User: What chemical problem does this site on the RNA polymerase sigma factor YlaC pose?

Advisor: Its helices mix exposed aromatic and aliphatic side chains with charged and polar ones, so a binder must cover greasy patches while satisfying their polar neighbours. All structures and binding changes here are computed, not measured in the lab.

User: We start from a 64-residue, two-helix minibinder.

Target: MTNVRETISEWFYLYSNDVYNFLVYYTCTTDVEDLVQEVFIKAGRGLHSYKNQASPKTWLFTIARNTAIDEARKKETKISKNSTTFDERFWEQQTSANPEHILLKNEEQKELYLTISRLKRKFREVMILRGIQGLSVRETAQILNCKETEVRTNYHRAIKALRQQISEEDLK

Binder: MEDEEYKLFKKEFNKYMDEFEQLLKKLDLSNPESIKKYYSKFKELRKNFFKQYREFQAKRKKKQ

Structure prediction before any mutation:
């Protein structure tokens, strides 16, 4: 159907920056352009099954989360037990080595990215969707496939964890 | 969508997608040399497109 390429072109135009930012914060890396492309390829493949029951943005974030989970599972299998995912030098290397990653252009965005990257994944997910992307509790619950009460609880805990982390860094 | 900025973006997006598909047709998954050769080409094509897209987005932000 000719509508698929037209729809995906439009959704990329409207939402790809949001998908990019979600993936950056979720995976804790700025080298995510291949994942962004994969999200929109998957969206195109699944478009005939998309019944407009969720917003395009919500549906794209569901695909993005699943894509990121699958990518993390592949890396975990290859790496075995060695993990450098939370290494601050890894994040600086990703940011400084490629000028095309200038989406983290200012110190405030860099500091927010680093602070969020230190959260446990379940808090990071809710912070990204509720706090950064501004999605509703219901939309967030749909993307995370969990109850709305869990979203509210984890968002509150994510805020508390961020405040504690900022206070600890100020004392260093 | 009838926005003139979107029409320009759509042309570049479709060009990128066509070039990506042509590289996929040349890729031989049974040949490690083919994988190495075309992996770099895929990365370069993607990087150039996203660079152009970021410049495009920066111009849109200034107009808004």
């Amino acid at each position: 159907m000719t509508n698929v390429r037209e729809t995906i072109s439009e959704w990329f135009y409207l939402y790809s920056n949001d998908v990019y930012n979600f993936l950056v914060y979720y995976t804790c890396t700025t080298d995510v352009e291949d994942l962004v492309q994969e999200v929109f390829i998957k969206a195109g493949r699944g478009l005939h099954s998309y019944k407009n029951q969720a917003s395009p943005k919500t549906w794209l974030f569901t695909i993005a989360r699943n894509t990121a989970i699958d990518e993390a599972r592949k890396k975990e299998t290859k790496i075995s037990k060695n993990s450098t995912t939370f290494d601050e030098r890894f994040w600086e290397q990703q940011t400084s080595a490629n000028p095309e990653h200038i989406l983290l252009k200012n110190e405030e965005q860099k500091e927010l990215y680093l602070t969020i990257s230190r959260l446990k994944r379940k808090f990071r997910e809710v912070m990204i969707l509720r706090g950064i992307q501004g999605l509703s509790v219901r939309e967030t619950a749909q993307i995370l496939n969990c109850k709305e009460t869990e979203v509210r609880t984890n968002y509150h805990r994510a805020i508390k964890a961020l405040r504690q982390q900022i206070s600890e860094e100020d004392l260093k | 969508m009838e926005d003139e900025e979107y029409k320009l973006f759509k042309k570049e997006f479709n060009k990128y997608m066509d070039e990506f598909e042509q590289l996929l047709k040349k890729l031989d998954l049974s040949n490690p040399e083919s994988i190495k050769k075309y992996y770099s080409k895929f990365k370069e094509l993607r990087k150039n497109f996203f660079k152009q897209y970021r410049e495009f987005q920066a111009k849109r932000k200034k107009k808004q």

Classify the binder variant with methionine 1 to leucine and arginine 46 to asparagine.

Advisor: Strongly affinity-enhancing, as predicted; it becomes the current lead. Terminal Leu1 covers target Glu10, Tyr13 and Leu14, as methionine did. In helix 2, arginine lay against target Glu33 and Asp34 and hydrogen-bonded to Gln37; the shorter Asn46 bonds to Asp34 and rests on Gln37. Binder Gln57 also gains a bond to target Asn17. Neither mutation can be credited alone.

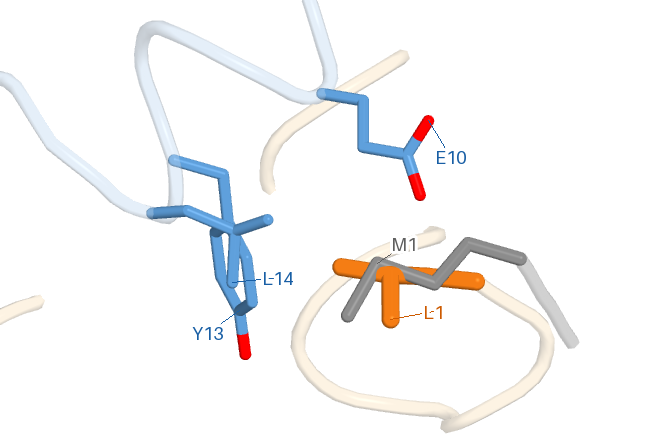
Methionine 1 (old, gray) to leucine (new, orange), beside target Glu10, Tyr13 and Leu14 (blue). The close-ups each come from a single predicted structure, whose polar contacts are dashed; the discussion ignores those that don't recur across predictions.

User: What does glutamate 21 to lysine do to binding?

Advisor: It sharply weakens predicted binding. This helix 1 glutamate forms a salt bridge with target Arg5, which lysine probably repels. The variant has no reliable placement.

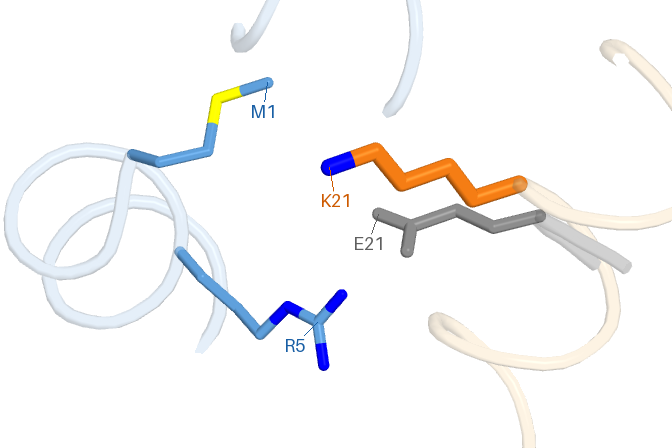
Glutamate 21 to lysine, overlaid near target Met1 and Arg5.

User: Is phenylalanine 42 to tyrosine with tyrosine 53 to lysine enhancing, neutral or detrimental?

Advisor: Highly detrimental in the model, which leaves the docking uncertain. In helix 2, Phe42 touches target Ile41, while Tyr53 covers target Phe12 and hydrogen-bonds to Ser16. Either added polarity or the lost ring could be responsible.

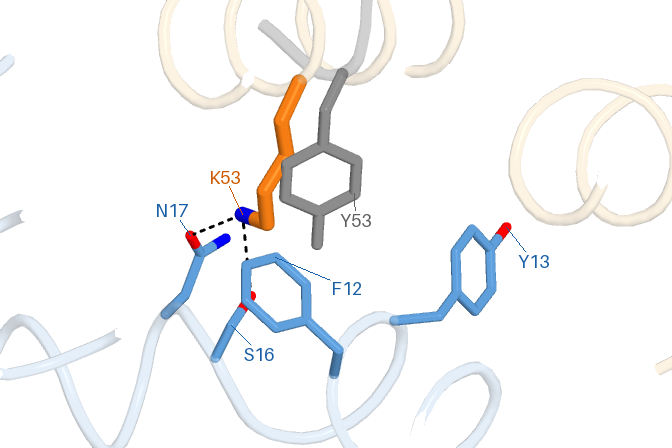
Tyrosine 53 to lysine near target Phe12, Tyr13, Ser16 and Asn17.

User: Classify phenylalanine 9 to leucine with aspartate 18 to asparagine.

Advisor: Predicted to be strongly affinity-reducing, with no dependable arrangement. In helix 1, this removes a ring from target Phe12 and Tyr13 and neutralizes a partner of target Arg5. Either might matter.

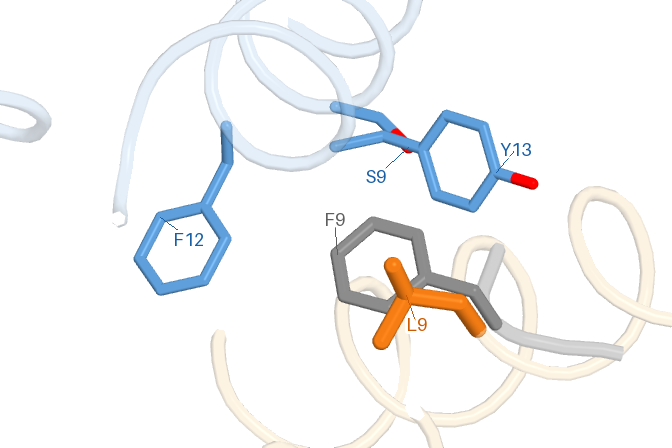
Phenylalanine 9 to leucine, overlaid near target Ser9, Phe12 and Tyr13.

User: What do aspartate 3 to threonine, tyrosine 53 to leucine, glutamine 57 to lysine and lysine 61 to alanine do?

Advisor: They greatly weaken modelled binding. Leu53 still meets target Phe12 but cannot bond to Ser16, and Lys57 only grazes target Asn17, losing glutamine's bond. Thr3 and Ala61 make no lasting contact. The lost bonds may outweigh any relief from removing Lys61's charge near target Lys105.

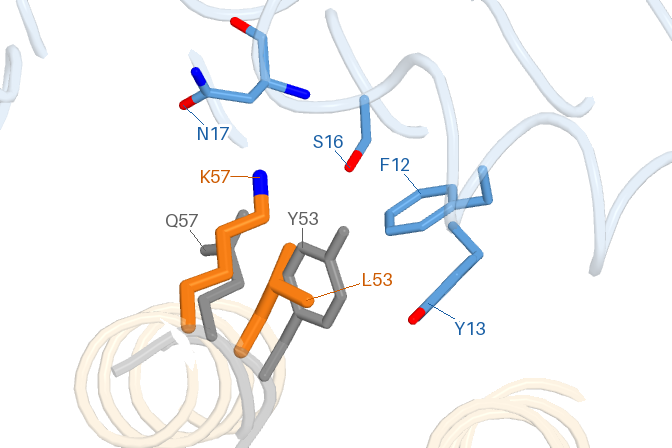
Tyrosine 53 to leucine and glutamine 57 to lysine near target Phe12, Tyr13, Ser16 and Asn17.

User: How would you rate arginine 54 to proline?

Advisor: Very detrimental, by prediction, and the complex is unresolved. Proline gives up a salt bridge to target Glu33 and, lacking a backbone NH, probably disrupts helix 2.

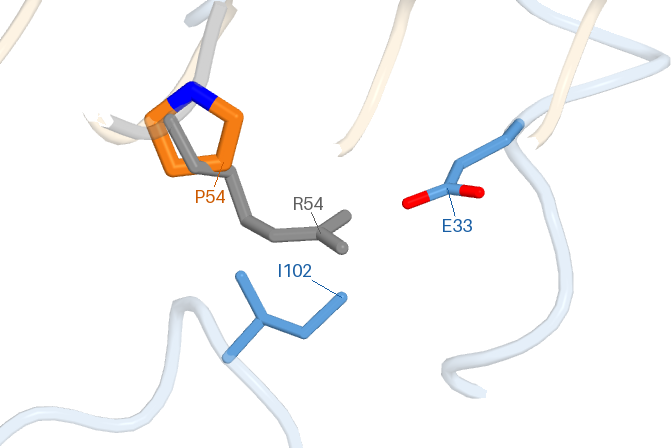
Arginine 54 to proline, overlaid near target Glu33 and Ile102.

User: Classify leucine 1 to lysine, phenylalanine 9 to methionine, asparagine 14 to tyrosine and tyrosine 53 to phenylalanine together.

Advisor: Strongly affinity-reducing in the model, with no trustworthy fit. They put charge by target Leu14, take a ring from target Phe12, add bulk by target Arg5 and remove the hydroxyl that bonds to target Ser16. Their effects cannot be separated.

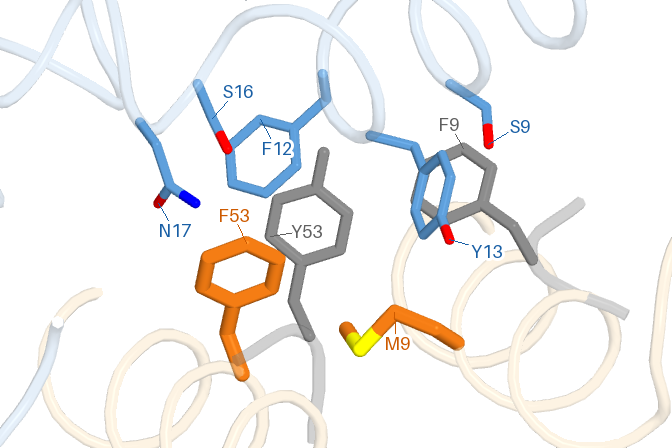
Tyrosine 53 to phenylalanine and phenylalanine 9 to methionine near target Ser9, Phe12, Tyr13, Ser16 and Asn17.

User: What about asparagine 14 to glutamine, phenylalanine 56 to tryptophan, glutamine 57 to histidine and arginine 60 to methionine?

Advisor: Predicted binding weakens sharply, and placement becomes doubtful. In the current lead, Asn14 touches target Arg5, Phe56 and Arg60 lie against target Tyr13, and Gln57 bonds to target Asn17. Reshaping this end of helix 2 may spoil the fit.

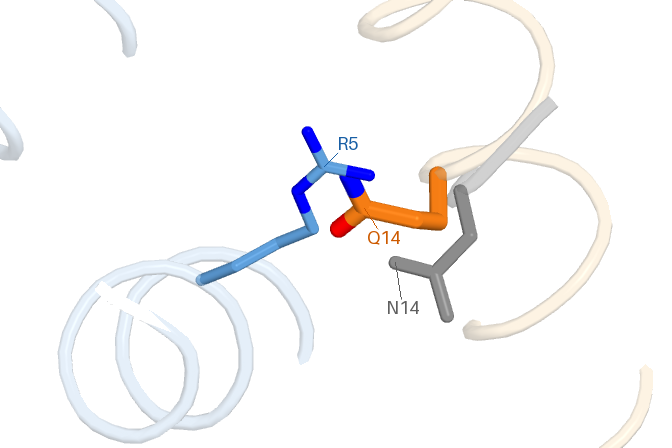
Asparagine 14 to glutamine, overlaid near target Arg5.

User: Classify the effect of glutamine 57 to threonine alone.

Advisor: Highly detrimental, as computed, with no settled docking. Threonine is probably too short to reach target Asn17, and its branching suits a helix less well.

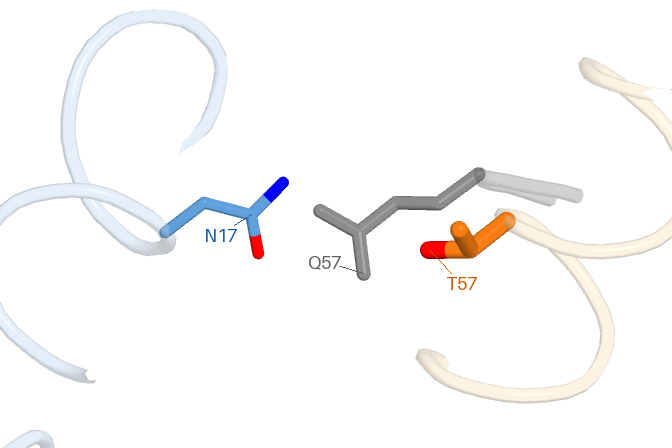
Glutamine 57 to threonine near target Asn17.

User: How does aspartate 3 to serine with phenylalanine 50 to methionine classify?

Advisor: Predicted to be strongly affinity-reducing, without a credible complex. Asp3 merely brushes target Tyr13, whereas Phe50 in helix 2 covers target Phe12, Glu33, Val36 and Gln37. Losing that ring is the likelier cause, though unproven.

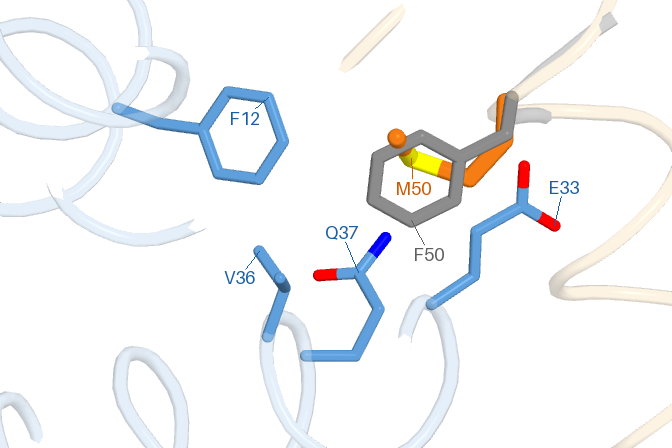
Phenylalanine 50 to methionine, overlaid near target Phe12, Glu33, Val36 and Gln37.

User: What do glutamate 5 to glutamine, tyrosine 6 to phenylalanine, asparagine 14 to glutamine and glutamate 21 to aspartate do?

Advisor: They greatly weaken expected binding and leave the orientation unclear. In helix 1, Glu5 is peripheral, but Tyr6 hydrogen-bonds to target Ser9 and the Glu10 backbone, which phenylalanine's ring cannot do. The other two mutations alter side chains facing target Arg5, so blame is uncertain.

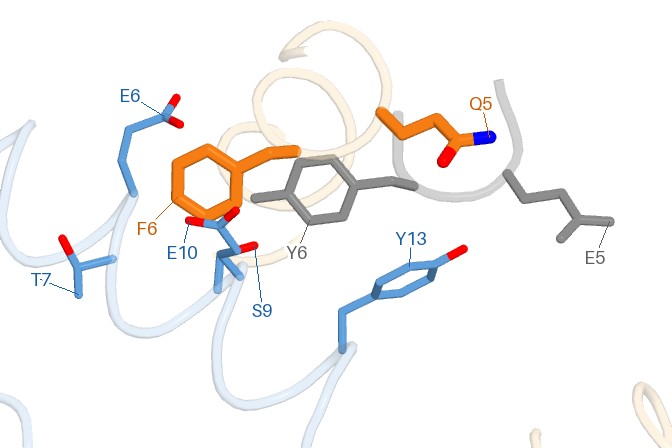
Tyrosine 6 to phenylalanine and glutamate 5 to glutamine, overlaid near target Glu6, Ser9, Glu10 and Tyr13.

User: Is leucine 24 to phenylalanine enhancing, neutral or detrimental?

Advisor: Enhancing, by prediction, and it becomes the current lead. Leucine in helix 1 hardly reaches target Arg45; phenylalanine lies against it, plausibly because a flat ring suits arginine's planar, charged tip. Binder Phe20 and Phe42 also gain contact with target Gln37, while Tyr16 and Phe50 lose it.

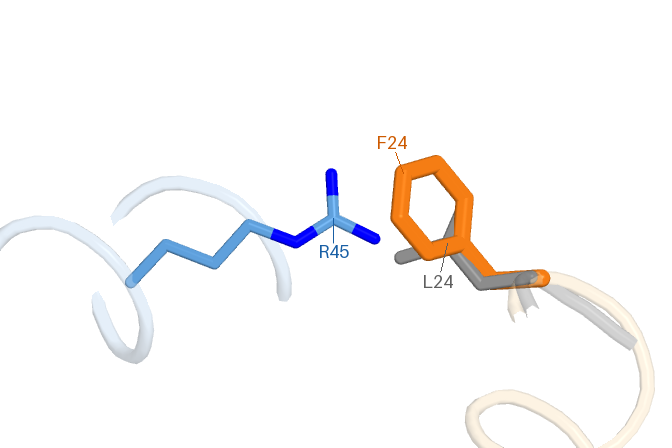
Leucine 24 to phenylalanine beside target Arg45, with the old binder overlaid.

User: Classify phenylalanine 20 to tyrosine, glutamate 21 to histidine, phenylalanine 24 to glutamate and phenylalanine 50 to tryptophan together.

Advisor: Affinity-enhancing in the model; all four enter the current lead. Binder Tyr20 keeps its contact with target Ile41 and adds a hydrogen bond to Arg45, with which Glu24 forms a salt bridge. Trp50 leaves target Phe12 but covers the target's Tyr20, Glu33 and Val36 and bonds to Gln37. His21 gives up the salt bridge to target Arg5, so that bridge appears dispensable here.

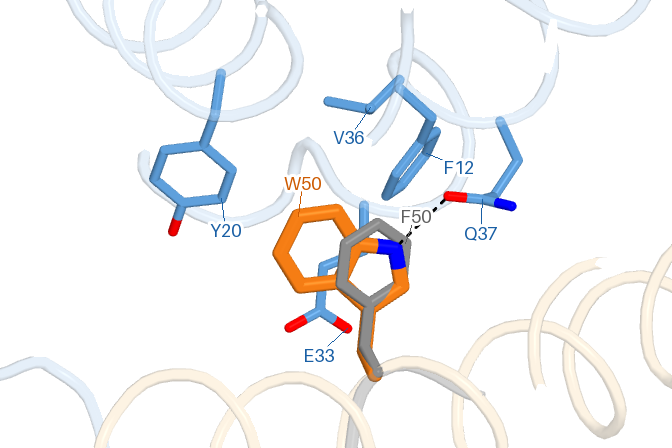
Phenylalanine 50 to tryptophan near target Phe12, Tyr20, Glu33, Val36 and Gln37.

User: What do leucine 1 to glycine, phenylalanine 9 to isoleucine, phenylalanine 49 to methionine and lysine 61 to glutamate do?

Advisor: They sharply weaken predicted binding, despite a new salt bridge from Glu61 to target Lys105. Gly1 loses a marginal contact. Ile9 and Met49 still touch target Phe12, but Met49 leaves Gln37, and binder Tyr6 and Tyr16 lose their hydrogen bonds. Replacing two rings may loosen the fit.

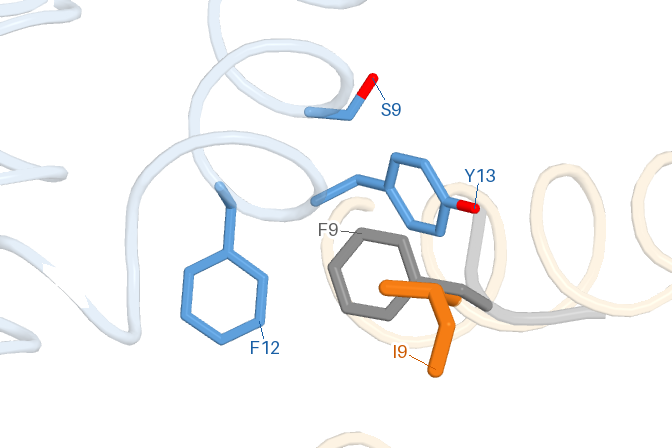
Phenylalanine 9 to isoleucine near target Ser9, Phe12 and Tyr13.

User: Rate tyrosine 16 to asparagine with tryptophan 50 to histidine.

Advisor: Very detrimental, as modelled, with no convincing bound position. Both original residues, one on each helix, press against and hydrogen-bond to target Gln37. Smaller replacements probably cannot supply the same reach and surface.

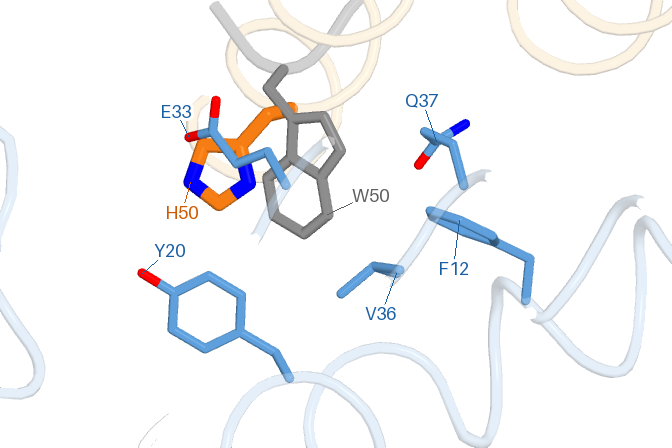
Tryptophan 50 to histidine, overlaid near target Phe12, Tyr20, Glu33, Val36 and Gln37.

User: Classify the glutamate 24 to phenylalanine variant.

Advisor: Predicted to be strongly affinity-reducing. The ring rests on target Arg45 again, but the salt bridge is gone. Phenylalanine beat leucine earlier, yet in this setting charge pairing appears to serve better.

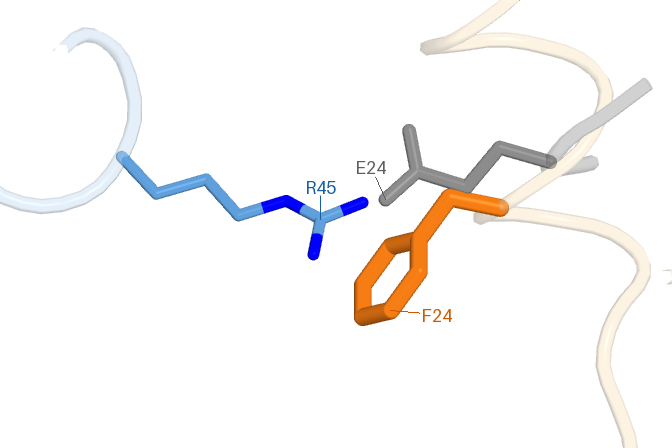
Glutamate 24 to phenylalanine beside target Arg45.

User: Which design is best overall?

Advisor: The lead from step 13, predicted to bind far better than the start, with a confidently modelled interface. It carries Leu1, Tyr20, His21, Glu24, Asn46 and Trp50.

Final binder: LEDEEYKLFKKEFNKYMDEYHQLEKKLDLSNPESIKKYYSKFKELNKNFWKQYREFQAKRKKKQ

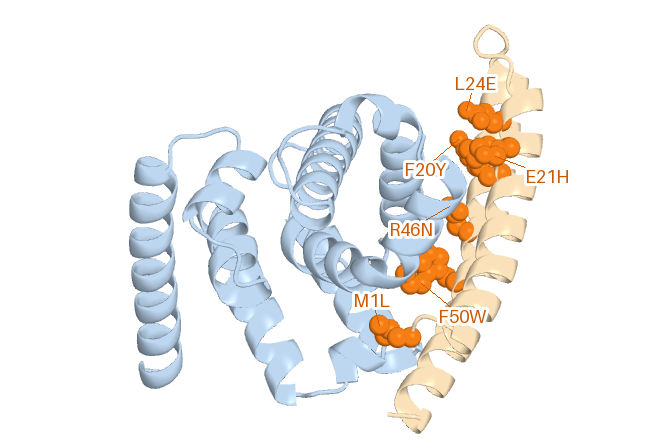
The final complex, with the target pale blue, the binder pale orange and side chains that differ from the start as orange spheres.

User: What does this target want from a binder?

Advisor: The predictions favor aromatic residues at binder positions 9, 13, 49 and 56 over target Phe12 and Tyr13. Rings that also hydrogen-bond suit the polar neighbours: binder Tyr6 for Ser9, Tyr53 for Ser16, Tyr16 and Trp50 for Gln37, and Tyr20 for Arg45. Binder Asp18, Glu24 and Arg54 complement target Arg5, Arg45 and Glu33, while binder Asn46 and Gln57 supply amides for target Asp34 and Asn17.

They disfavor lysine at 21, proline at 54, threonine at 57 and trading Glu24 for a ring. Shrinking the interface rings or removing their hydroxyls also looks costly, though those mutations only ever came alongside others.